Client: The target is a bacterial metal-dependent phosphohydrolase: MQIIEDIIGLFAERGDSLYGGELISQRDHALQAAMLAENENATPVLIVATLLHDIGHLVHDLPEDSSNRGVDDKHESLGEAYLESAFGIAVAAPVRLHVAAKRYLCAVEDGYLERLSEASQISLGLQGGPFTMEEINDFESLSHWMDAVRLRRWDDLAKVEGMVTPSVDHFKGYMETVLEMQQI

The starting minibinder is: SESSAERRRELEEMLEGNMKMLRQLQRKLREAIDRGASKRRRREIAQKIVVVARFIAKLKREL

Here is the predicted structure of the unmutated complex.
């Protein structure tokens, strides 16, 4: 209950910041990705993972008084730990792996690299480029790797300035469902 | 019911807004083609058209 209200608050307070140099907000990007997942009849777990995949960026943009009494060494790590604690590994793992899924797709799918935005191509290089054969095999051995690939594809597409999407409140029911699956 | 009527209004508003967006993107693609924009740029616009058009189709099915 409180976690869902906290998440809604993060989108309300921090969601208007620009997404990765694009002309859309963080909130718009998240809602477009989640809408794509919903349109493809993804499970509630994967829809929630997709909605929240960039939550670490919203946490990073919080005022300095956003301390949870812990040390925040890495914003991505904080977002991932936050999701795992609240929603479980099935939500957190695709989020953790979706950056690696870009490198995977560059290695296994013809034309994928050419379709990436300029910003994504630059970040790909900083992340080590397309996977090698060994890295492909390692990635395909991980739990939730296919969900991470599906999430990555929606993440890539969720960059449409001006698109009208469902609200954050529309996705609240999915978050409630996943929490009920994790709790009594 | 009011809940059903409210849902229908939400769907209609999203449909109208996205139809406007689709027309804007189609015009943008046409302009990009006319000025000889790169294949990469034209593909980016075309991909956005596909995203919006698929959501419009989904909304129409729900109405």
């Amino acid at each position: 209950m409180q976690i869902i209200e906290d998440i809604i608050g993060l989108f309300a307070e921090r969601g208007d910041s620009l997404y990765g140099g694009e002309l859309i907000s963080q909130r718009d990007h998240a809602l477009q990705a989640a809408m794509l997942a919903e349109n493809e009849n993804a499970t509630p777990v994967l829809i929630v993972a997709t909605l929240l995949h960039d939550i670490g960026h919203l946490v990073h943009d919080l005022p300095e008084d956003s301390s949870n009494r812990g040390v925040d060494d890495k914003h991505e790590s904080l977002g991932e730990a936050y999701l795992e604690s609240a929603f479980g590994i099935a939500v957190a793992a695709p989020v953790r792996l979706h950056v690696a899924a870009k490198r995977y797709l560059c290695a296994v799918e013809d034309g994928y690299l050419e379709r990436l935005s300029e910003a994504s191509q630059i970040s790909l290089g900083l992340q080590g480029g397309p996977f090698t054969m060994e890295e492909i095999n390692d990635f395909e051995s991980l739990s939730h790797w296919m969900d991470a690939v599906r999430l990555r594809r929606w993440d890539d597409l969720a960059k449409v300035e001006g698109m009208v999407t469902p609200s954050v409140d529309h996705f609240k029911g999915y978050m409630e469902t996943v929490l009920e699956m994790q709790q009594i | 019911s009011e809940s059903s009527a409210e849902r229908r209004r939400e769907l209609e508003e999203m449909l109208e807004g996205n139809m406007k967006m689709l027309r804007q993107l189609q015009r943008k693609l046409r302009e990009a083609i006319d000025r000889g924009a790169s294949k990469r740029r034209r593909r980016e616009i075309a991909q956005k058209i596909v995203v919006v058009a698929r959501f419009i189709a989904k909304l129409k099915r729900e109405l």

Consultant: Nothing here is measured; all structures and binding effects are computed predictions.

Client: In the binder's second helix, Phe55 rests on the target's Met35, Met163 and Pro166, and Lys58 on its Asn39. Should F55Y+K58P be considered a gain-of-binding variant?

Consultant: No, predicted binding falls sharply, and no reliable bound structure emerges. Proline may disrupt the helix, and tyrosine's hydroxyl may suit this greasy patch poorly, but the two effects cannot be separated.

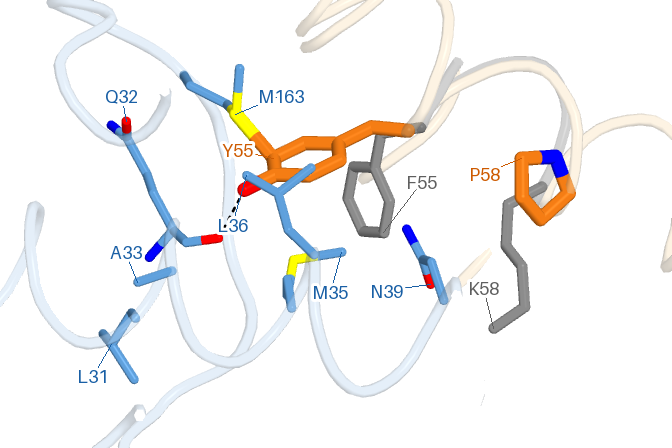
F55Y+K58P near target Met35, Leu36, Asn39 and Met163, with old side chains gray, new ones orange and target residues blue. Dashes in these pictures mark polar contacts in a single prediction; some don't hold up in repeat predictions, and the text doesn't count them.

Client: The binder's Gln47, also in the second helix, lies against target Leu157, and Lys58 against Asn39. What is predicted for Q47L+K58H?

Consultant: Decline. Leu47 keeps the Leu157 contact, and His58 both touches Asn39 and hydrogen bonds to it. These contacts don't explain the loss, and either substitution could be responsible.

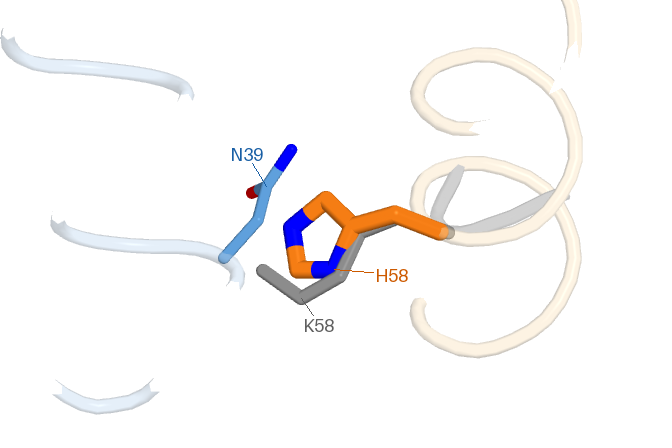
K58H beside target Asn39.

Client: Binder Arg40, in the same helix, hydrogen bonds to the target backbone at Glu114 and Leu116, while Phe55 covers Met35, Met163 and Pro166. In which direction does R40K+F55W push binding?

Consultant: Nowhere; the prediction stays about level. Lys40 keeps both bonds. Trp55 retains the old contacts, reaches Asn39 and hydrogen bonds to the target's Val164 backbone, while binder Lys58 loses Asn39. A large ring evidently can fit here, though gains and losses may cancel.

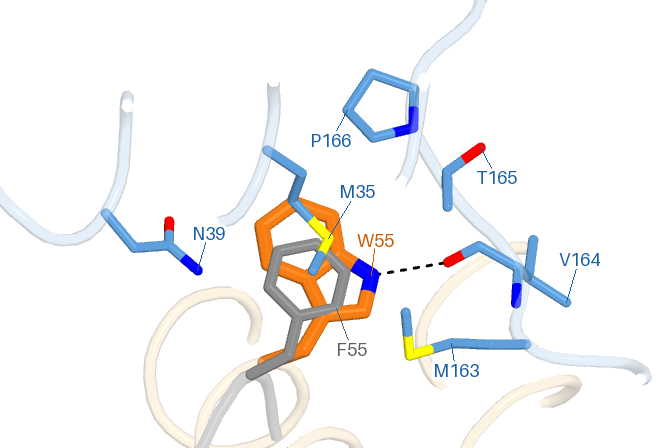
F55W among target Met35, Asn39 and Met163 through Pro166.

Client: Leu25, in the binder's first helix, only grazes target Val160, and Phe55 has its usual methionine and proline partners. Does L25M+F55Y count as a gain-of-binding variant?

Consultant: No, the model shows a large loss and cannot place the binder with confidence. Both variants with Tyr55 fare badly, which casts suspicion on it, though it never appears alone. Since tryptophan is tolerated, the hydroxyl is a likelier problem than bulk.

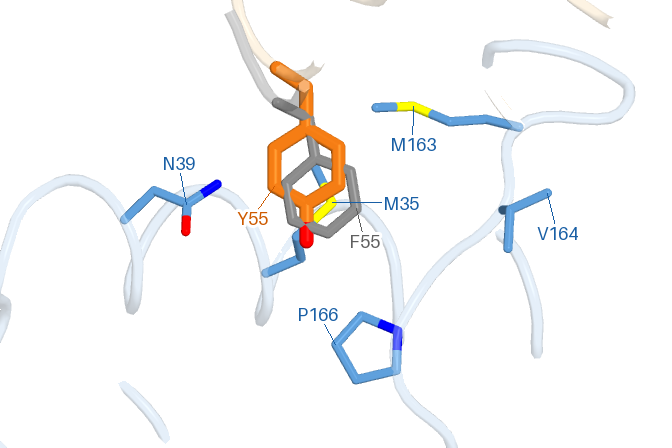
F55Y with target Met35, Asn39, Met163, Val164 and Pro166.

Client: Met21, in the binder's first helix, sits against target Gly162. What verdict describes the expected effect of M21V?

Consultant: Improvement, and a large one, so M21V becomes the running best. Val21 still meets Gly162, although binder Arg40 loses its bond to Glu114. Glycine has no side chain, so a compact hydrophobic residue probably fits against this loop's backbone better than a long, flexible one.

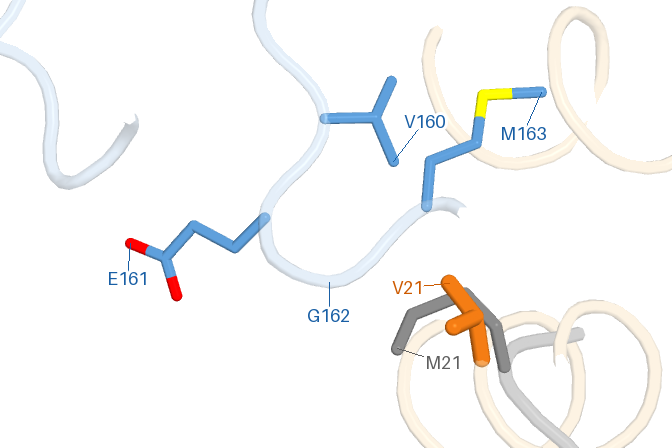
M21V facing the target loop from Val160 to Met163.

Client: Binder Arg40 now only brushes the target's Glu114, Leu116, Ser117, Glu118 and Gln121. Which way does R40K move binding?

Consultant: Essentially nowhere in the prediction, so Arg40 stays. Lys40 hydrogen bonds to the backbone of Glu114 and Leu116, but these bonds seem to add little, perhaps because water competes for the same groups.

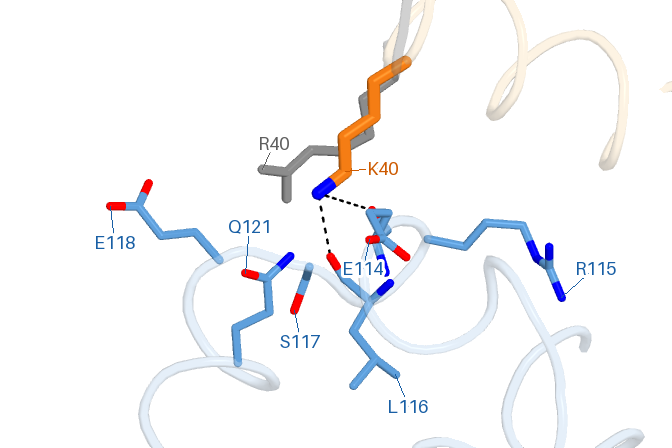
R40K near target Glu114 through Glu118 and Gln121.

Client: Binder Phe55 still rests on target Met35, Met163 and Pro166. Is F55M a gain-of-binding variant?

Consultant: No, it is predicted to lose binding. Met55 keeps Met35 and Met163 and adds Asn39, but gives up Pro166, and binder Val52 loses its contact with Met163. A flexible chain may hold this patch less firmly than the ring does.

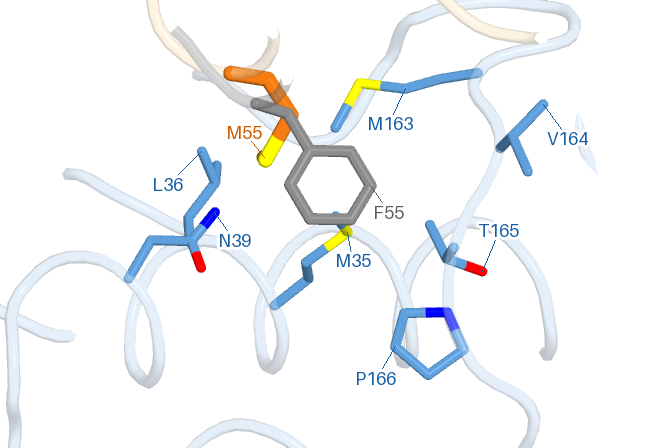
F55M with target Met35, Leu36, Asn39 and Met163 through Pro166.

Client: Lys20, in the binder's first helix, has no lasting target contact, and Glu44, in the second, skims target Leu116, Ser117 and Glu118. What effect does K20E+E44S have?

Consultant: None to speak of in the model, and the pair is not kept. Neither Glu20 nor Ser44 engages the target consistently, which probably explains why their changes in charge matter so little.

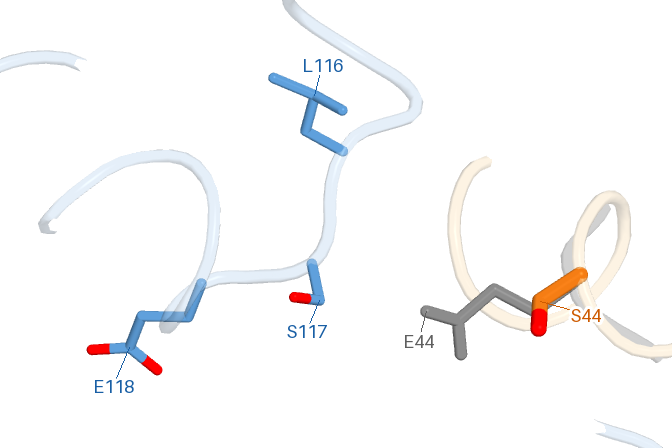
E44S beside target Leu116, Ser117 and Glu118.

Client: Binder Val21 meets target Gly162, and Phe55 meets Met35, Met163 and Pro166. In which direction does V21Y+F55G push binding?

Consultant: Steeply downward, by the prediction, leaving no trustworthy binding arrangement. Tyr21 may crowd the target loop, while Gly55 removes a hydrophobic side chain and may loosen the helix. Either could be enough.

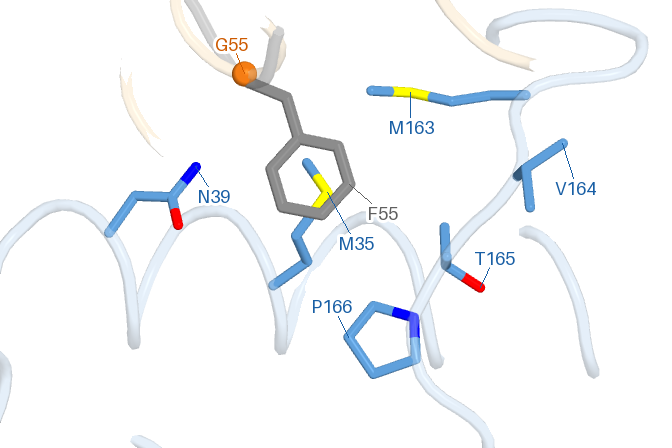
F55G, with the variant overlaid on the earlier design's pose, near target Met35, Asn39 and Met163 through Pro166.

Client: Again binder Phe55 lies on target Met35, Met163 and Pro166, with Lys58 on Asn39. Should F55V+K58V be considered a gain-of-binding variant?

Consultant: Yes, it gains predicted binding, and both substitutions join M21V in the running best. Val55 contacts only Met35, Val58 keeps Asn39, and binder Val51 newly reaches target Leu36. Shorter side chains may let the binder's second helix settle against the target's helix, though neither substitution can be credited alone.

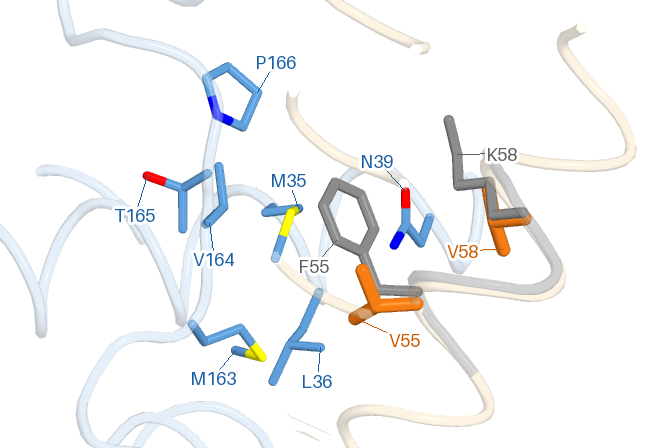
F55V+K58V with target Met35, Leu36, Asn39 and Met163 through Pro166.

Client: Binder Val55 now leans on target Met35. What is the prediction for V55L?

Consultant: Decline. Leu55 touches Met163 as well as Met35, but binder Val51 loses both Leu36 and Met163. Leucine's extra reach seems to cost its neighbor a good fit, so valine stays.

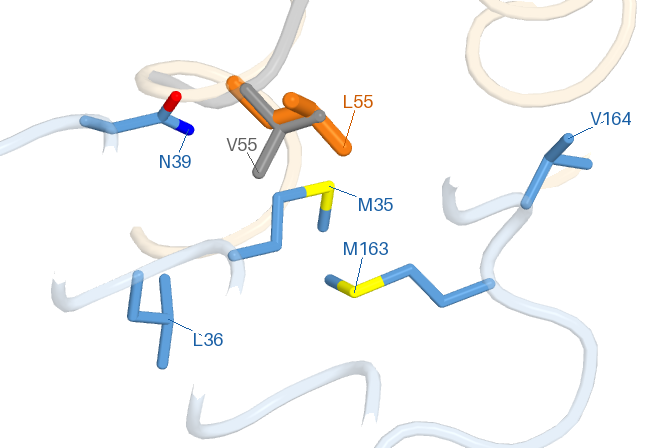
V55L near target Met35, Leu36, Asn39, Met163 and Val164.

Client: In the running best, binder Arg40 hydrogen bonds to the backbone of target Leu116. Where does R40I take binding?

Consultant: Nowhere much, as computed, and it is not adopted. Ile40 makes no persistent contact, and a salt bridge between binder Lys28 and target Glu161 also disappears. Neither polar link appears essential.

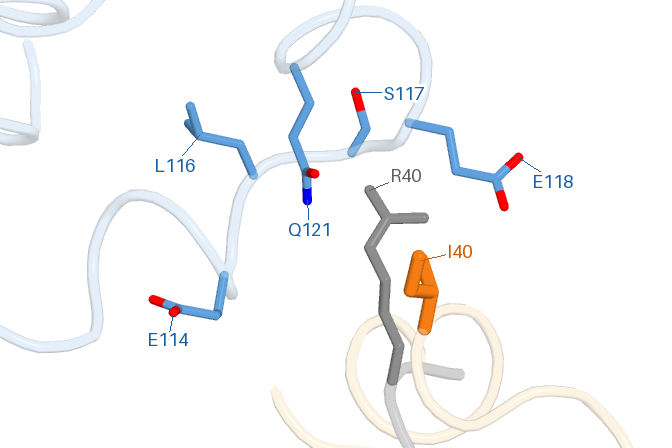
R40I near target Glu114, Leu116, Ser117, Glu118 and Gln121.

Client: With binder Arg40 still bonded to target Leu116, is R40K a gain-of-binding variant in this three-valine design?

Consultant: No, predicted binding is about neutral, and arginine remains. Lys40 again bonds to the backbone of Glu114 and Leu116. Arginine, lysine and isoleucine perform alike, suggesting that this position contributes little.

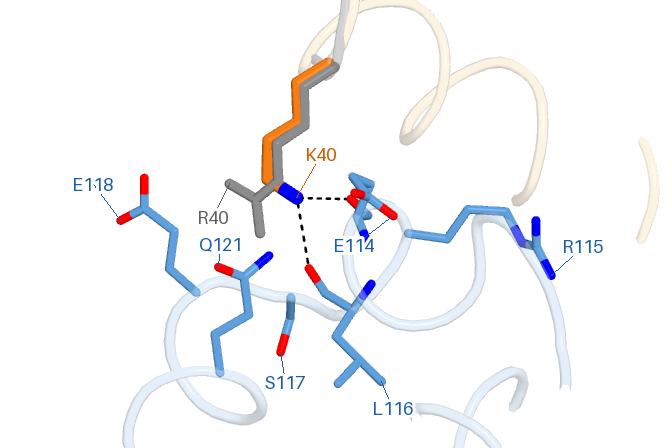
R40K alongside target Glu114 through Glu118 and Gln121.

Client: Gly17, in the binder's first helix, makes only glancing contact with target Val164. Can you sum up G17S?

Consultant: Decline, and the predicted drop is large. Ser17 now presses on Val164. The likely explanation is that glycine leaves room for the target's valine, and even a small polar side chain hinders that close approach.

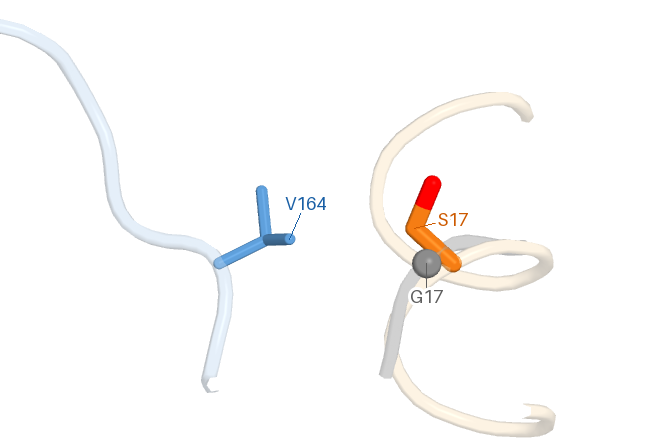
G17S next to target Val164.

Client: Binder Val21 remains against target Gly162. Which way does V21D push binding?

Consultant: Far downward in the model, which finds no dependable pose. Aspartate is close to valine in size, so charge is the likelier cause. It would have to shed water against the loop, close to the target's equally negative Glu161.

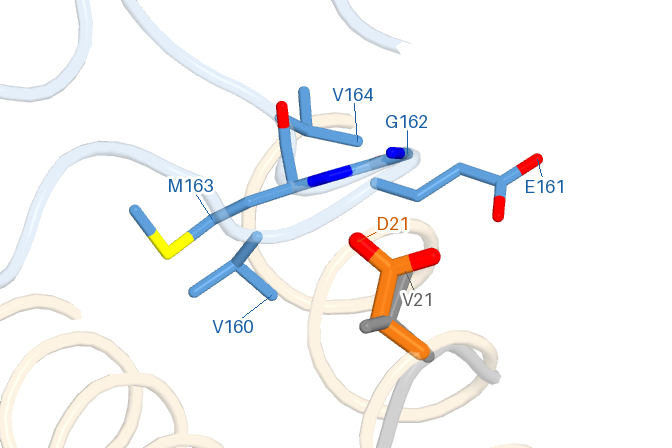
V21D, with the variant overlaid on the earlier design's pose, near target Val160 through Val164.

Client: Asn18, in the binder's first helix, touches target Val164 and hydrogen bonds to its backbone. Does N18Q qualify as a gain-of-binding variant?

Consultant: No, it is expected to lose a great deal of binding. Gln18 keeps both interactions, but binder Val21 shifts from Gly162 to Met163. The extra methylene probably preserves the bond only by displacing the helix along the loop.

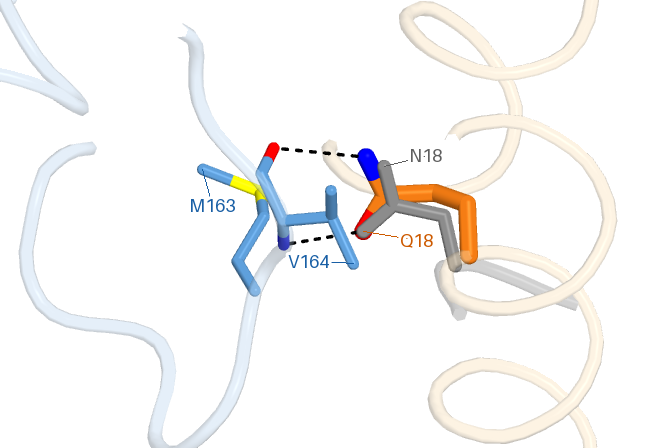
N18Q with target Met163 and Val164.

Client: Val52, in the binder's second helix, lightly touches target Val160 and Met163. What does V52M do to binding?

Consultant: Nothing appreciable is predicted, so valine stays. Met52 makes fuller contact with both residues, but binder Val51 loses Leu36 and Met163, and the bridge from binder Lys28 to Glu161 goes too. The trade appears roughly even.

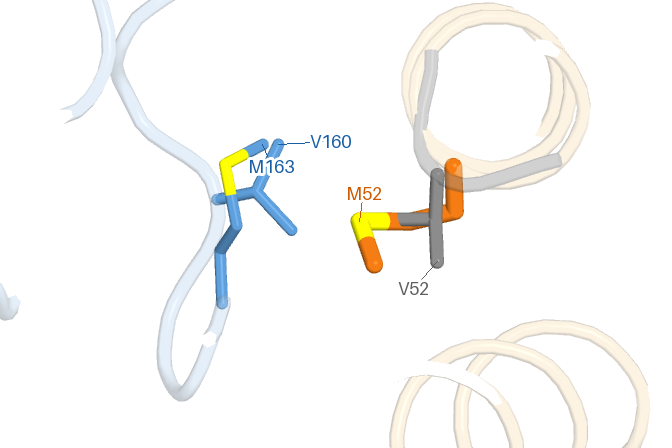
V52M against target Val160 and Met163.

Client: Which design comes out best overall?

Consultant: The one carrying M21V+F55V+K58V, which is predicted to bind far better than the start, with a confidently modelled interface: SESSAERRRELEEMLEGNMKVLRQLQRKLREAIDRGASKRRRREIAQKIVVVARVIAVLKREL

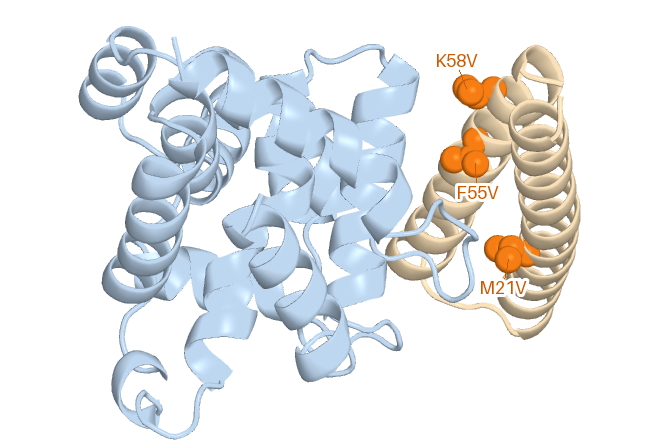
The whole final complex, with the target pale blue, the binder pale orange and side chains that differ from the start as orange spheres.

Client: What does this target want from a binder?

Consultant: The predictions favor a close fit between the binder's first helix and the target loop from Val160 to Pro166. That means glycine at binder position 17, asparagine at 18 to bond with the Val164 backbone, and compact, hydrophobic valine at 21 against Gly162. Binder Met14 covers Val164 through Pro166, though it is never varied.

On the second helix, binder Val51, also never varied, contacts target Leu36, Leu157, Val160 and Met163. The predictions favor valines together at 55 and 58, facing Met35 and Asn39. Binder position 40 is permissive, and 20, 44 and 52 tolerate the substitutions tried.

They argue against adding a side chain at 17, lengthening 18, placing a negative charge at 21, or using methionine or leucine at 55. Tyrosine at 21 or 55, glycine at 55 and proline at 58 are suspect, though seen only in paired substitutions. Added contacts often bring no predicted gain, especially when a neighboring residue loses its own.